Interviewer: The target is coenzyme PQQ synthesis protein D (PqqD) from Pseudonocardiaceae: MILRLHPEVSTVDTEEAMVLVDQRSGRSWQLNRTGAVLLRTMLAGHSTEEVANQLSHWCAVPRDQAVADVDELINRLRVAGLLTRA

The starting nanobody, numbered sequentially, is: QVQLVESGGGLVQAGGSLRLSCAASRRALLANYLAWFRQAPGKEREFVAKINNRDGSTTYGDSVKGRFTISRDNAEYLVYLQMDSLKPEDTAVYYCAAIETYRTESIIISTYYWGQGTQVTVSS

Backbone model:
Amino acid sequence: MILRLHPEVSTVDTEEAMVLVDQRSGRSWQLNRTGAVLLRTMLAGHSTEEVANQLSHWCAVPRDQAVADVDELINRLRVAGLLTRA
Amino acid sequence: QVQLVESGGGLVQAGGSLRLSCAASRRALLANYLAWFRQAPGKEREFVAKINNRDGSTTYGDSVKGRFTISRDNAEYLVYLQMDSLKPEDTAVYYCAAIETYRTESIIISTYYWGQGTQVTVSS
């Protein structure tokens, strides 16, 4: 499945974070640097397995914990209405 | 629903004091933090103060430390910003916010819910 941001969601990157703004509601979300990189990697078309492997390597966490973290990120962004399907 | 309504803004002379209030819904009080931000014309929104809803600890922006105090009254569902020693550069629209933070071992996601804002103008 290819993930995309909703067209009305804008992003602002900083050195330590990414801010997502939903123009429909005015609400905003902030992801730390790790979450920002993972989201960008998934939006570039990488699978959740590839992203979880990257996270596990990068942060020295067990693979199953990395999978859970990636799944939770996607689920929270999807429930918030920030993602669409391609 | 997370609902936040600010009040108490107005015009005050430099060196004066003002207390802002934020009526926070019960849902907003379940957030990890309640906070105040401000936005002056032509500037980005700036962090002012936050209070941790679990343990009551407070954090302040450098420009207001020592002059402003955030507090809350859980029985009345209110969050306050006491502003003392006001300066013209404190002039801004002040926003109450609720911040929900989710953390895993590696990822932090913070959701910000904003009030409508209240104008504070400090004259010289």
């Amino acid at each position: 499945m290819i993930l995309r941001l909703h067209p009305e969601v804008s992003t602002v990157d900083t050195e330590e974070a990414m801010v997502l703004v939903d123009q429909r509601s005015g609400r905003s979300w902030q992801l730390n640097r790790t979450g920002a990189v993972l989201l960008r990697t998934m939006l570039a078309g990488h699978s959740t397995e590839e992203v979880a492997n990257q996270l596990s390597h990068w942060c020295a966490v067990p693979r199953d914990q990395a999978v859970a973290d990636v799944d939770e990120l996607i689920n929270r962004l999807r429930v918030a209405g920030l993602l669409t399907r391609a | 629903q997370v609902q936040l309504v600010e009040s108490g803004g107005g015009l005050v002379q430099a060196g004066g004091s003002l207390r802002l209030s934020c009526a926070a819904s019960r849902r907003a009080l379940l957030a990890n933090y309640l906070a105040w931000f401000r936005q002056a014309p032509g500037k980005e929104r700036e962090f002012v103060a936050k209070i941790n809803n679990r343990d009551g600890s407070t954090t302040y922006g450098d420009s207001v430390k020592g002059r402003f105090t955030i507090s809350r009254d859980n029985a009345e569902y209110l969050v306050y910003l006491q502003m003392d020693s006001l300066k013209p550069e404190d002039t801004a629209v002040y926003y109450c916010a609720a911040i929900e933070t989710y953390r895993t071992e590696s990822i932090i996601i913070s959701t910000y819910y904003w009030g409508q804002g209240t104008q504070v103008t400090v004259s010289s």

All structures and outcomes here are computed predictions, and real binding may differ.

What does I107H+I108Q+Y112I do in the nanobody's CDR3 loop?

Designer: It ranks far lower than the start, with no reliable pose. Originally, I107 packs against target G35, L38, D69 and L73, while the backbones of I108 and Y112 hydrogen-bond to target N32 and S28. Polar histidine may suit that largely nonpolar pocket poorly.

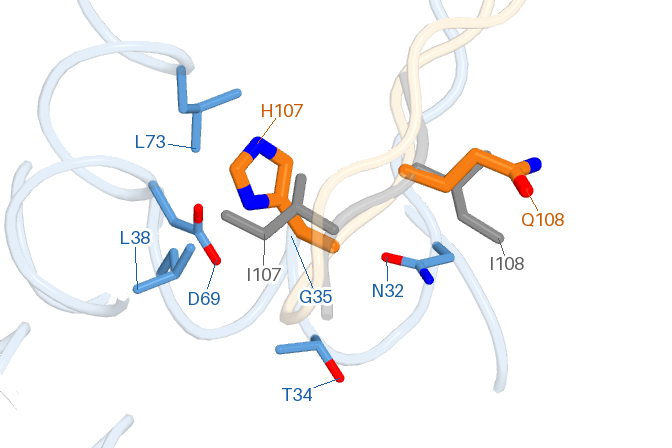
I107H and I108Q near target N32, L38 and L73, with old side chains gray, new ones orange and target residues blue. Here and below, any dashes link polar atoms that lie close in one sampled model; the discussion ignores those that don't recur across predictions.

Interviewer: And I107N+I108V+Y112F?

Designer: This is predicted to be severely damaging, again without a dependable pose. Valine and phenylalanine are conservative substitutions, so suspicion falls on asparagine beside the target's leucines, though nothing isolates it.

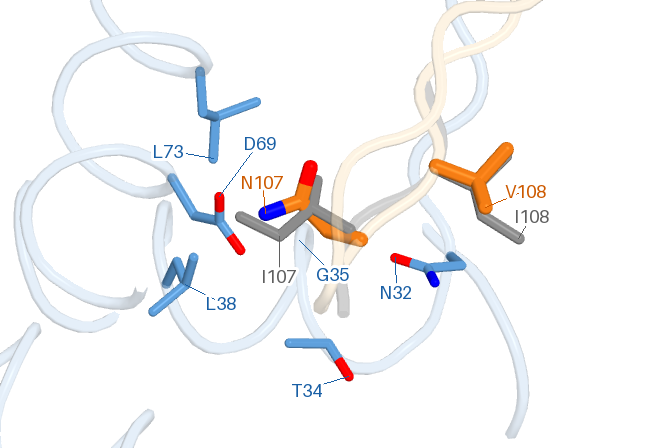
I107N and I108V near target N32, L38 and L73.

Interviewer: What about S106M alone?

Designer: It ranks higher and becomes the incumbent. Serine touches target C59 and hydrogen-bonds to D69. Methionine keeps the backbone bond to target N32, bonds to D69 through its backbone, and packs against L55, C59, V61, A66 and D69. Its long, flexible side chain probably fills a hydrophobic recess that serine leaves empty.

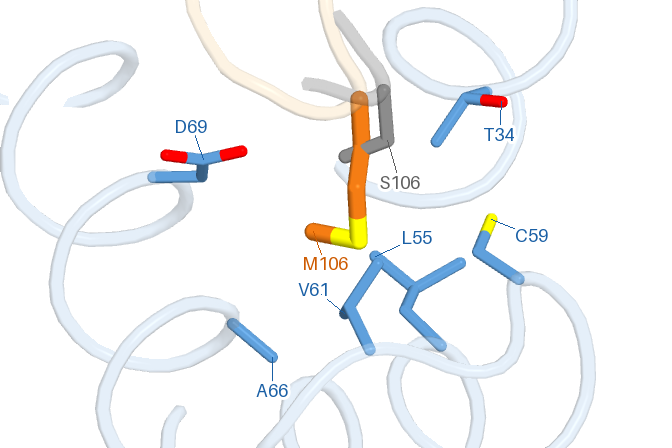
S106M among target L55, C59, V61 and A66.

Interviewer: How does T104L fare?

Designer: Lower than the incumbent. Leucine still lies against target D69 and E72 but lacks threonine's hydroxyl, so the hydrogen bond to D69 goes. Binder M106 also loses target A66. This acidic spot seems to prefer a hydrogen-bond donor.

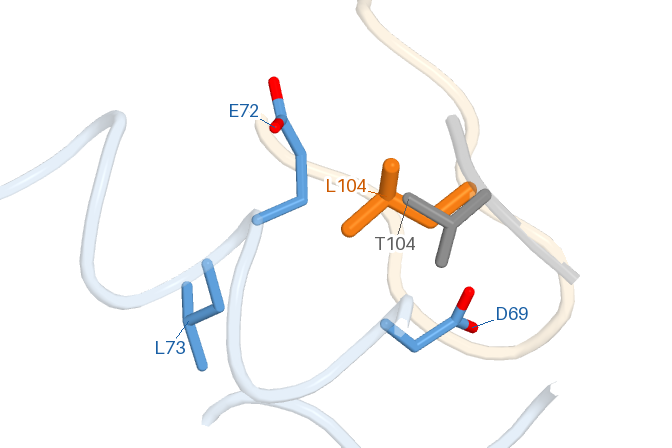
T104L beside target D69 and E72.

Interviewer: What happens with I109L+S110E?

Designer: The pair is predicted to be advantageous and is carried forward. Leucine retains isoleucine's contacts with target L31, L73 and R76 and adds W29, while glutamate preserves serine's backbone pairing with target Q30. The extra packing may outweigh the loss of backbone bonds from binder E105 and M106 to D69, but neither substitution is tested alone.

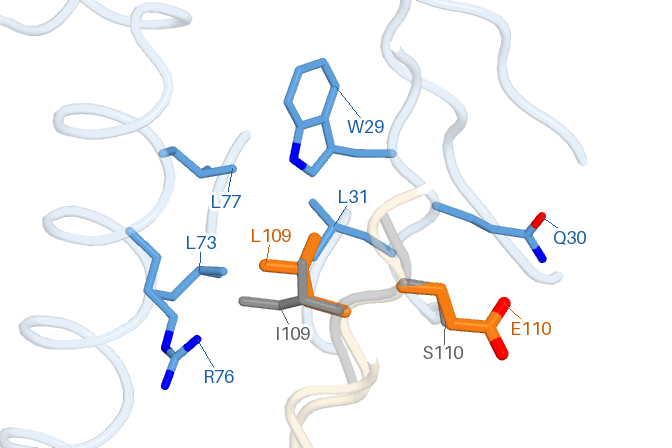
I109L and S110E near target W29, Q30 and L31.

Interviewer: And Y102D+L109Y+E110D?

Designer: That ranks far lower, and its placement is uncertain. In the incumbent, Y102 rests on target E72 and R76. Aspartate could repel E72, and tyrosine could crowd the space leucine fills at 109.

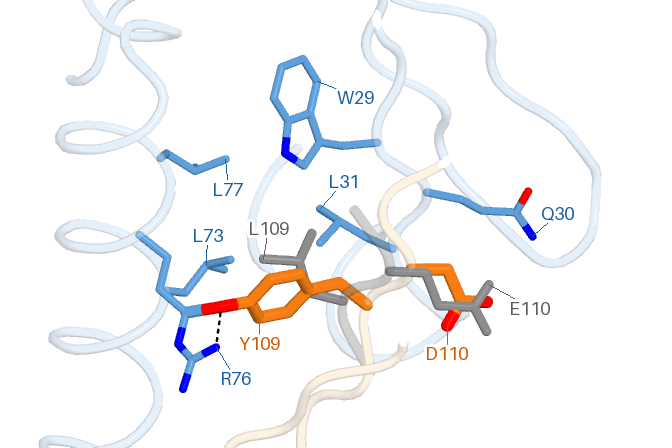
L109Y and E110D near target W29, Q30 and L73.

Interviewer: What does Y112R do by itself?

Designer: The prediction is heavy damage. Arginine keeps the backbone pairing with target S28 and even adds a hydrogen bond and packing with Q30. However, binder E105 loses target V61, and L109 loses R76. The loop may shift, but the contacts hardly explain so large a drop.

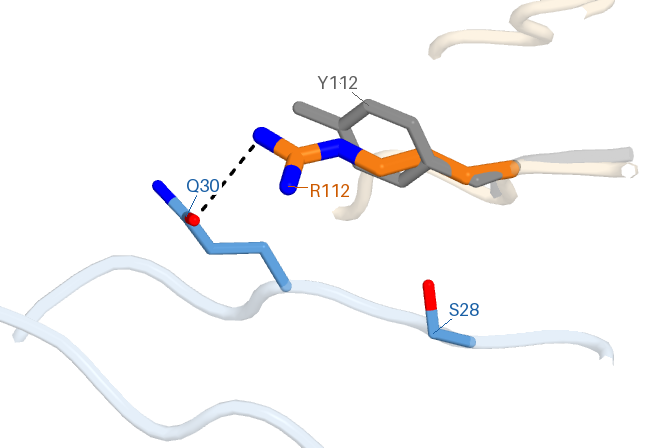
Y112R beside target S28 and Q30.

Interviewer: How about M106T+I108P+L109I?

Designer: It ranks much lower, with no trustworthy pose. Threonine is probably too short for methionine's recess, and proline lacks the amide hydrogen that could support backbone bonding to target N32. Isoleucine merely restores the starting residue at 109.

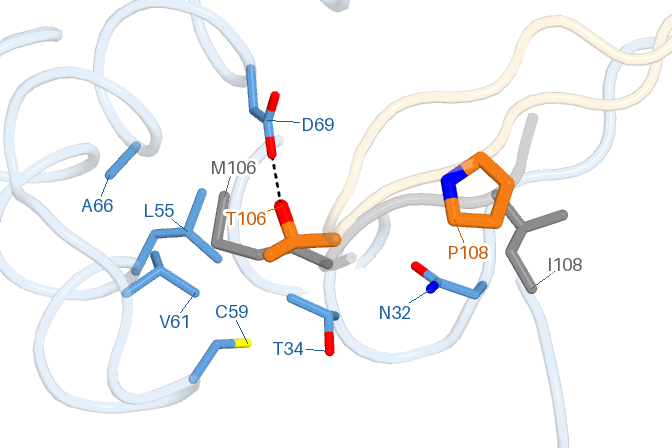
M106T and I108P near target N32, L55 and V61.

Interviewer: And Y102W+I108L+L109D?

Designer: Severe damage is predicted, and no convincing pose emerges. Aspartate would put a charge where leucine meets target W29, L31 and L73, a plausible cost, although the other substitutions may contribute.

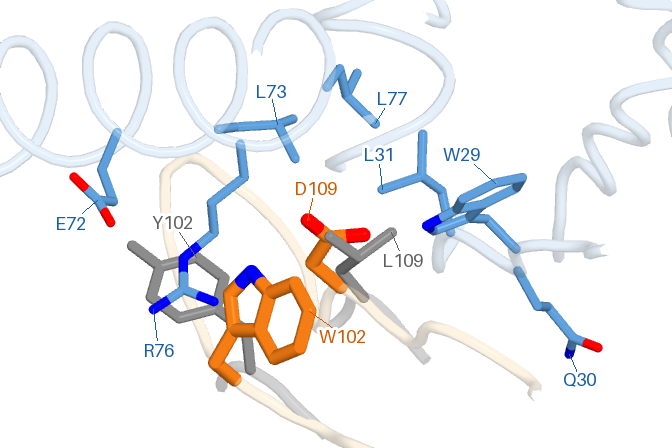
Y102W and L109D, overlaid on the earlier design's pose, near target W29, L31 and R76.

Interviewer: What comes of T104P+E105Q?

Designer: A far lower rank, without a reliable pose. In the incumbent, T104 hydrogen-bonds to target D69, while E105 bonds to Q65 and touches V61. Proline removes the hydroxyl and restricts the backbone, so it may disturb the loop more than glutamine does.

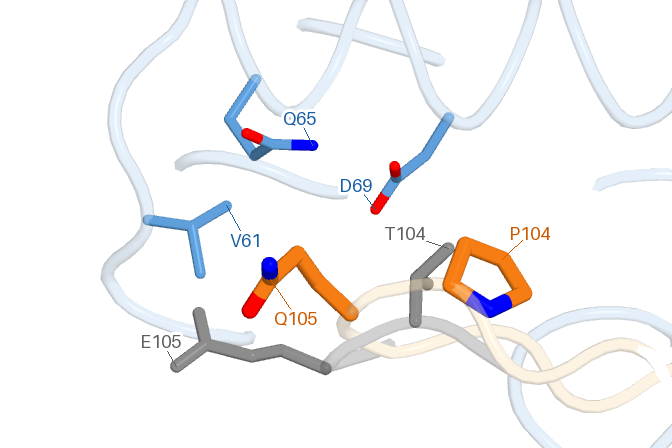
T104P and E105Q near target V61, Q65 and D69.

Interviewer: What about T101V+T104S+E105V?

Designer: This ranks higher, giving a new incumbent. Serine sheds threonine's packing on target D69 but keeps the hydrogen bond. Valine at 105 packs on target Q65 in place of glutamate's contacts, and neither residue at 101 steadily touches the target. Binder M106 regains its backbone bond to D69, and I107 regains target G35. Removing a negative charge near D69 may help, though the credit cannot be divided.

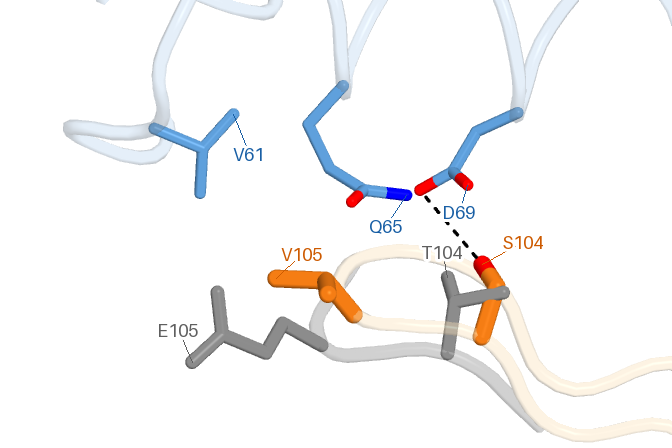
T104S and E105V near target V61, Q65 and D69.

Interviewer: And V105F+I107L+Y113R?

Designer: Together they are predicted to be damaging. Phenylalanine adds packing on target D69, but leucine at 107 loses G35 and L38, suggesting that shape matters as well as hydrophobicity. Arginine still packs on target R27, as tyrosine does, but brings like charges together.

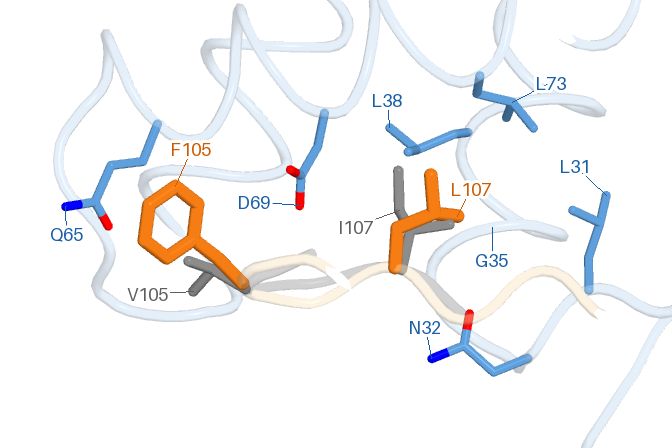
V105F and I107L near target G35, L38 and Q65.

Interviewer: How does Y102E+M106H compare?

Designer: It ranks far below the incumbent. Glutamate forms a salt bridge with target R76 but gives up E72. Histidine keeps packing on target C59 and V61 yet loses L55, A66 and D69, so its polar ring probably fills the recess poorly.

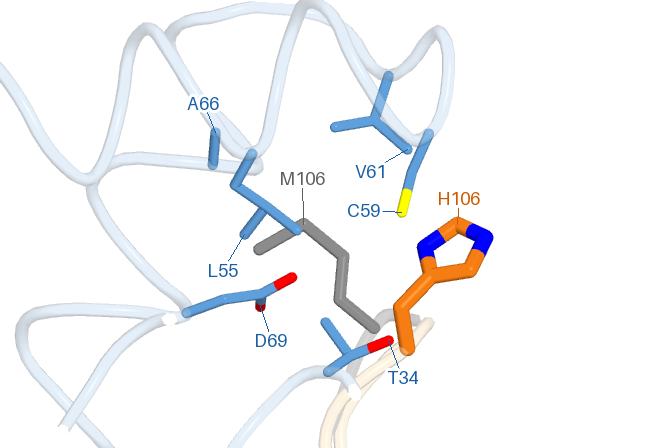
M106H among target L55, C59, V61 and A66.

Interviewer: What about Y102K+Y112W+Y113D?

Designer: The rank falls steeply. Aspartate makes a salt bridge with target R27, but lysine loses E72, and tryptophan keeps only the backbone pairing with S28, without tyrosine's packing. Binder framework residue W114 also loses its hydrogen bond to S28. The new charge pair apparently cannot compensate.

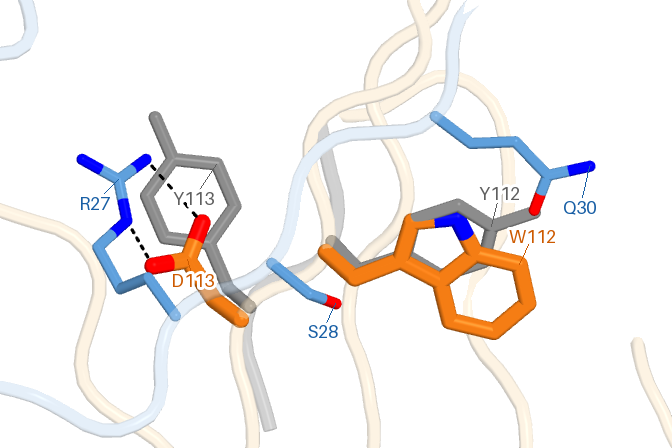
Y112W and Y113D near target R27, S28 and Q30.

Interviewer: And Y102W+I107T+Y112D?

Designer: This trial is predicted to be very damaging and leaves the pose unresolved. Threonine is smaller and more polar than the isoleucine against target L38 and L73, and aspartate removes the ring lying on S28. Either could matter, as could the bulkier tryptophan.

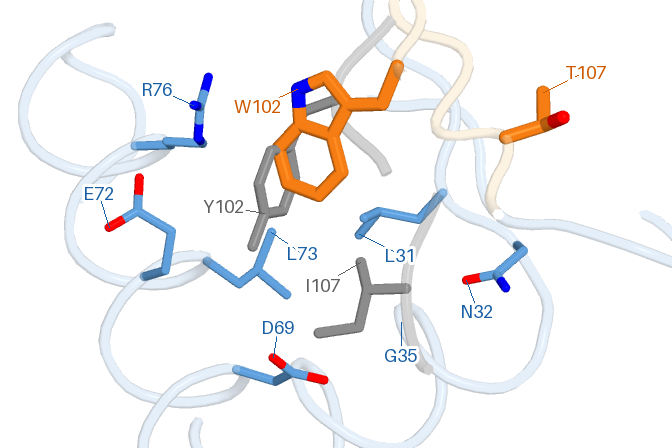
Y102W and I107T, overlaid on the earlier design's pose, near target G35, E72 and L73.

Interviewer: What does S104W+Y112G do?

Designer: It ranks far lower. Tryptophan spreads over target D69, E72, L73 and R76 but loses serine's hydrogen bond, while glycine drops the pairing with S28 and only grazes the target. Binder V105 and T111 gain hydrogen bonds, yet M106 loses target L55 and V61, suggesting an unseated loop.

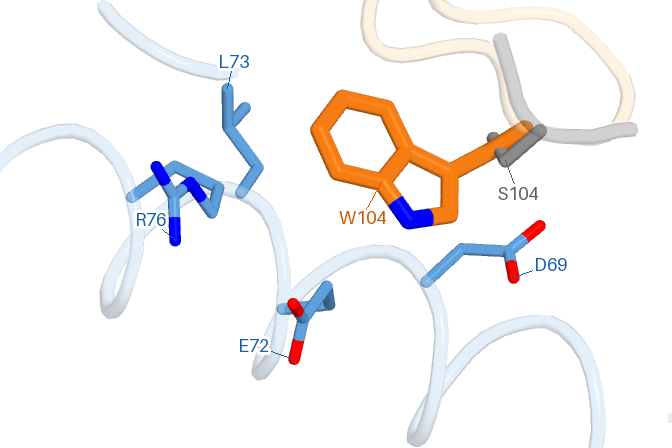
S104W near target D69, E72, L73 and R76.

Interviewer: And Y102N+T111L?

Designer: Considerable damage is predicted. Asparagine hydrogen-bonds to target R76 but loses E72, and leucine packs on target W29 without threonine's hydrogen bond. Binder M106 and Y112 also lose packing, perhaps because the loop shifts.

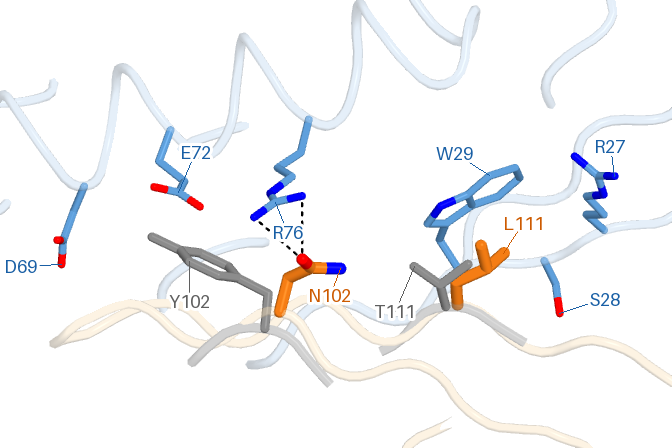
Y102N and T111L near target W29, E72 and R76.

Interviewer: Which design ranks highest overall?

Designer: The one carrying T101V+T104S+E105V+S106M+I109L+S110E. It ranks far higher than the start, with a confidently predicted interface: QVQLVESGGGLVQAGGSLRLSCAASRRALLANYLAWFRQAPGKEREFVAKINNRDGSTTYGDSVKGRFTISRDNAEYLVYLQMDSLKPEDTAVYYCAAIEVYRSVMIILETYYWGQGTQVTVSS

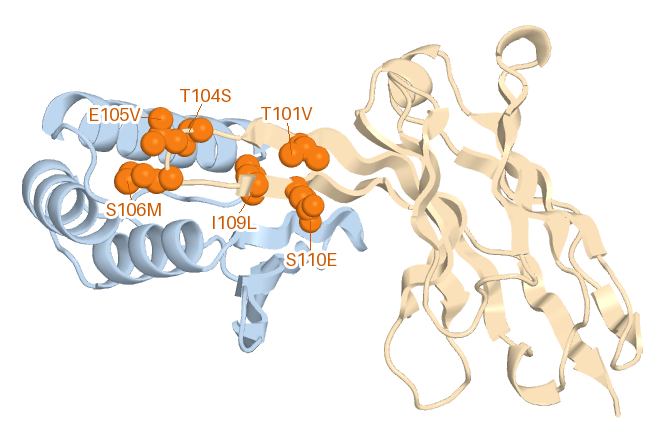
The final complex, with the target pale blue, the binder pale orange and side chains differing from the start as orange spheres.

Interviewer: What does this target want from a binder?

Designer: The predictions favor a CDR3 whose backbone at 108, 110 and 112 pairs with the target strand at N32, Q30 and S28, anchored by hydrophobic side chains. M106, the only gain isolated by a single substitution, fills the recess around target L55, C59, V61 and A66. I107 sits against target L38 and L73, and L109 against W29 and L31.

Around these, the predictions favor small hydroxyl residues at binder 104 and 111, bonding to target D69 and W29, and tyrosines at 102, 112 and 113, resting on target E72 and R76, S28, and R27 respectively. They disfavor leucine at 104 and arginine at 112. Less certainly, since those substitutions come in groups, they argue against polar anchors, prolines at 104 or 108, and trading aromatic packing for a salt bridge.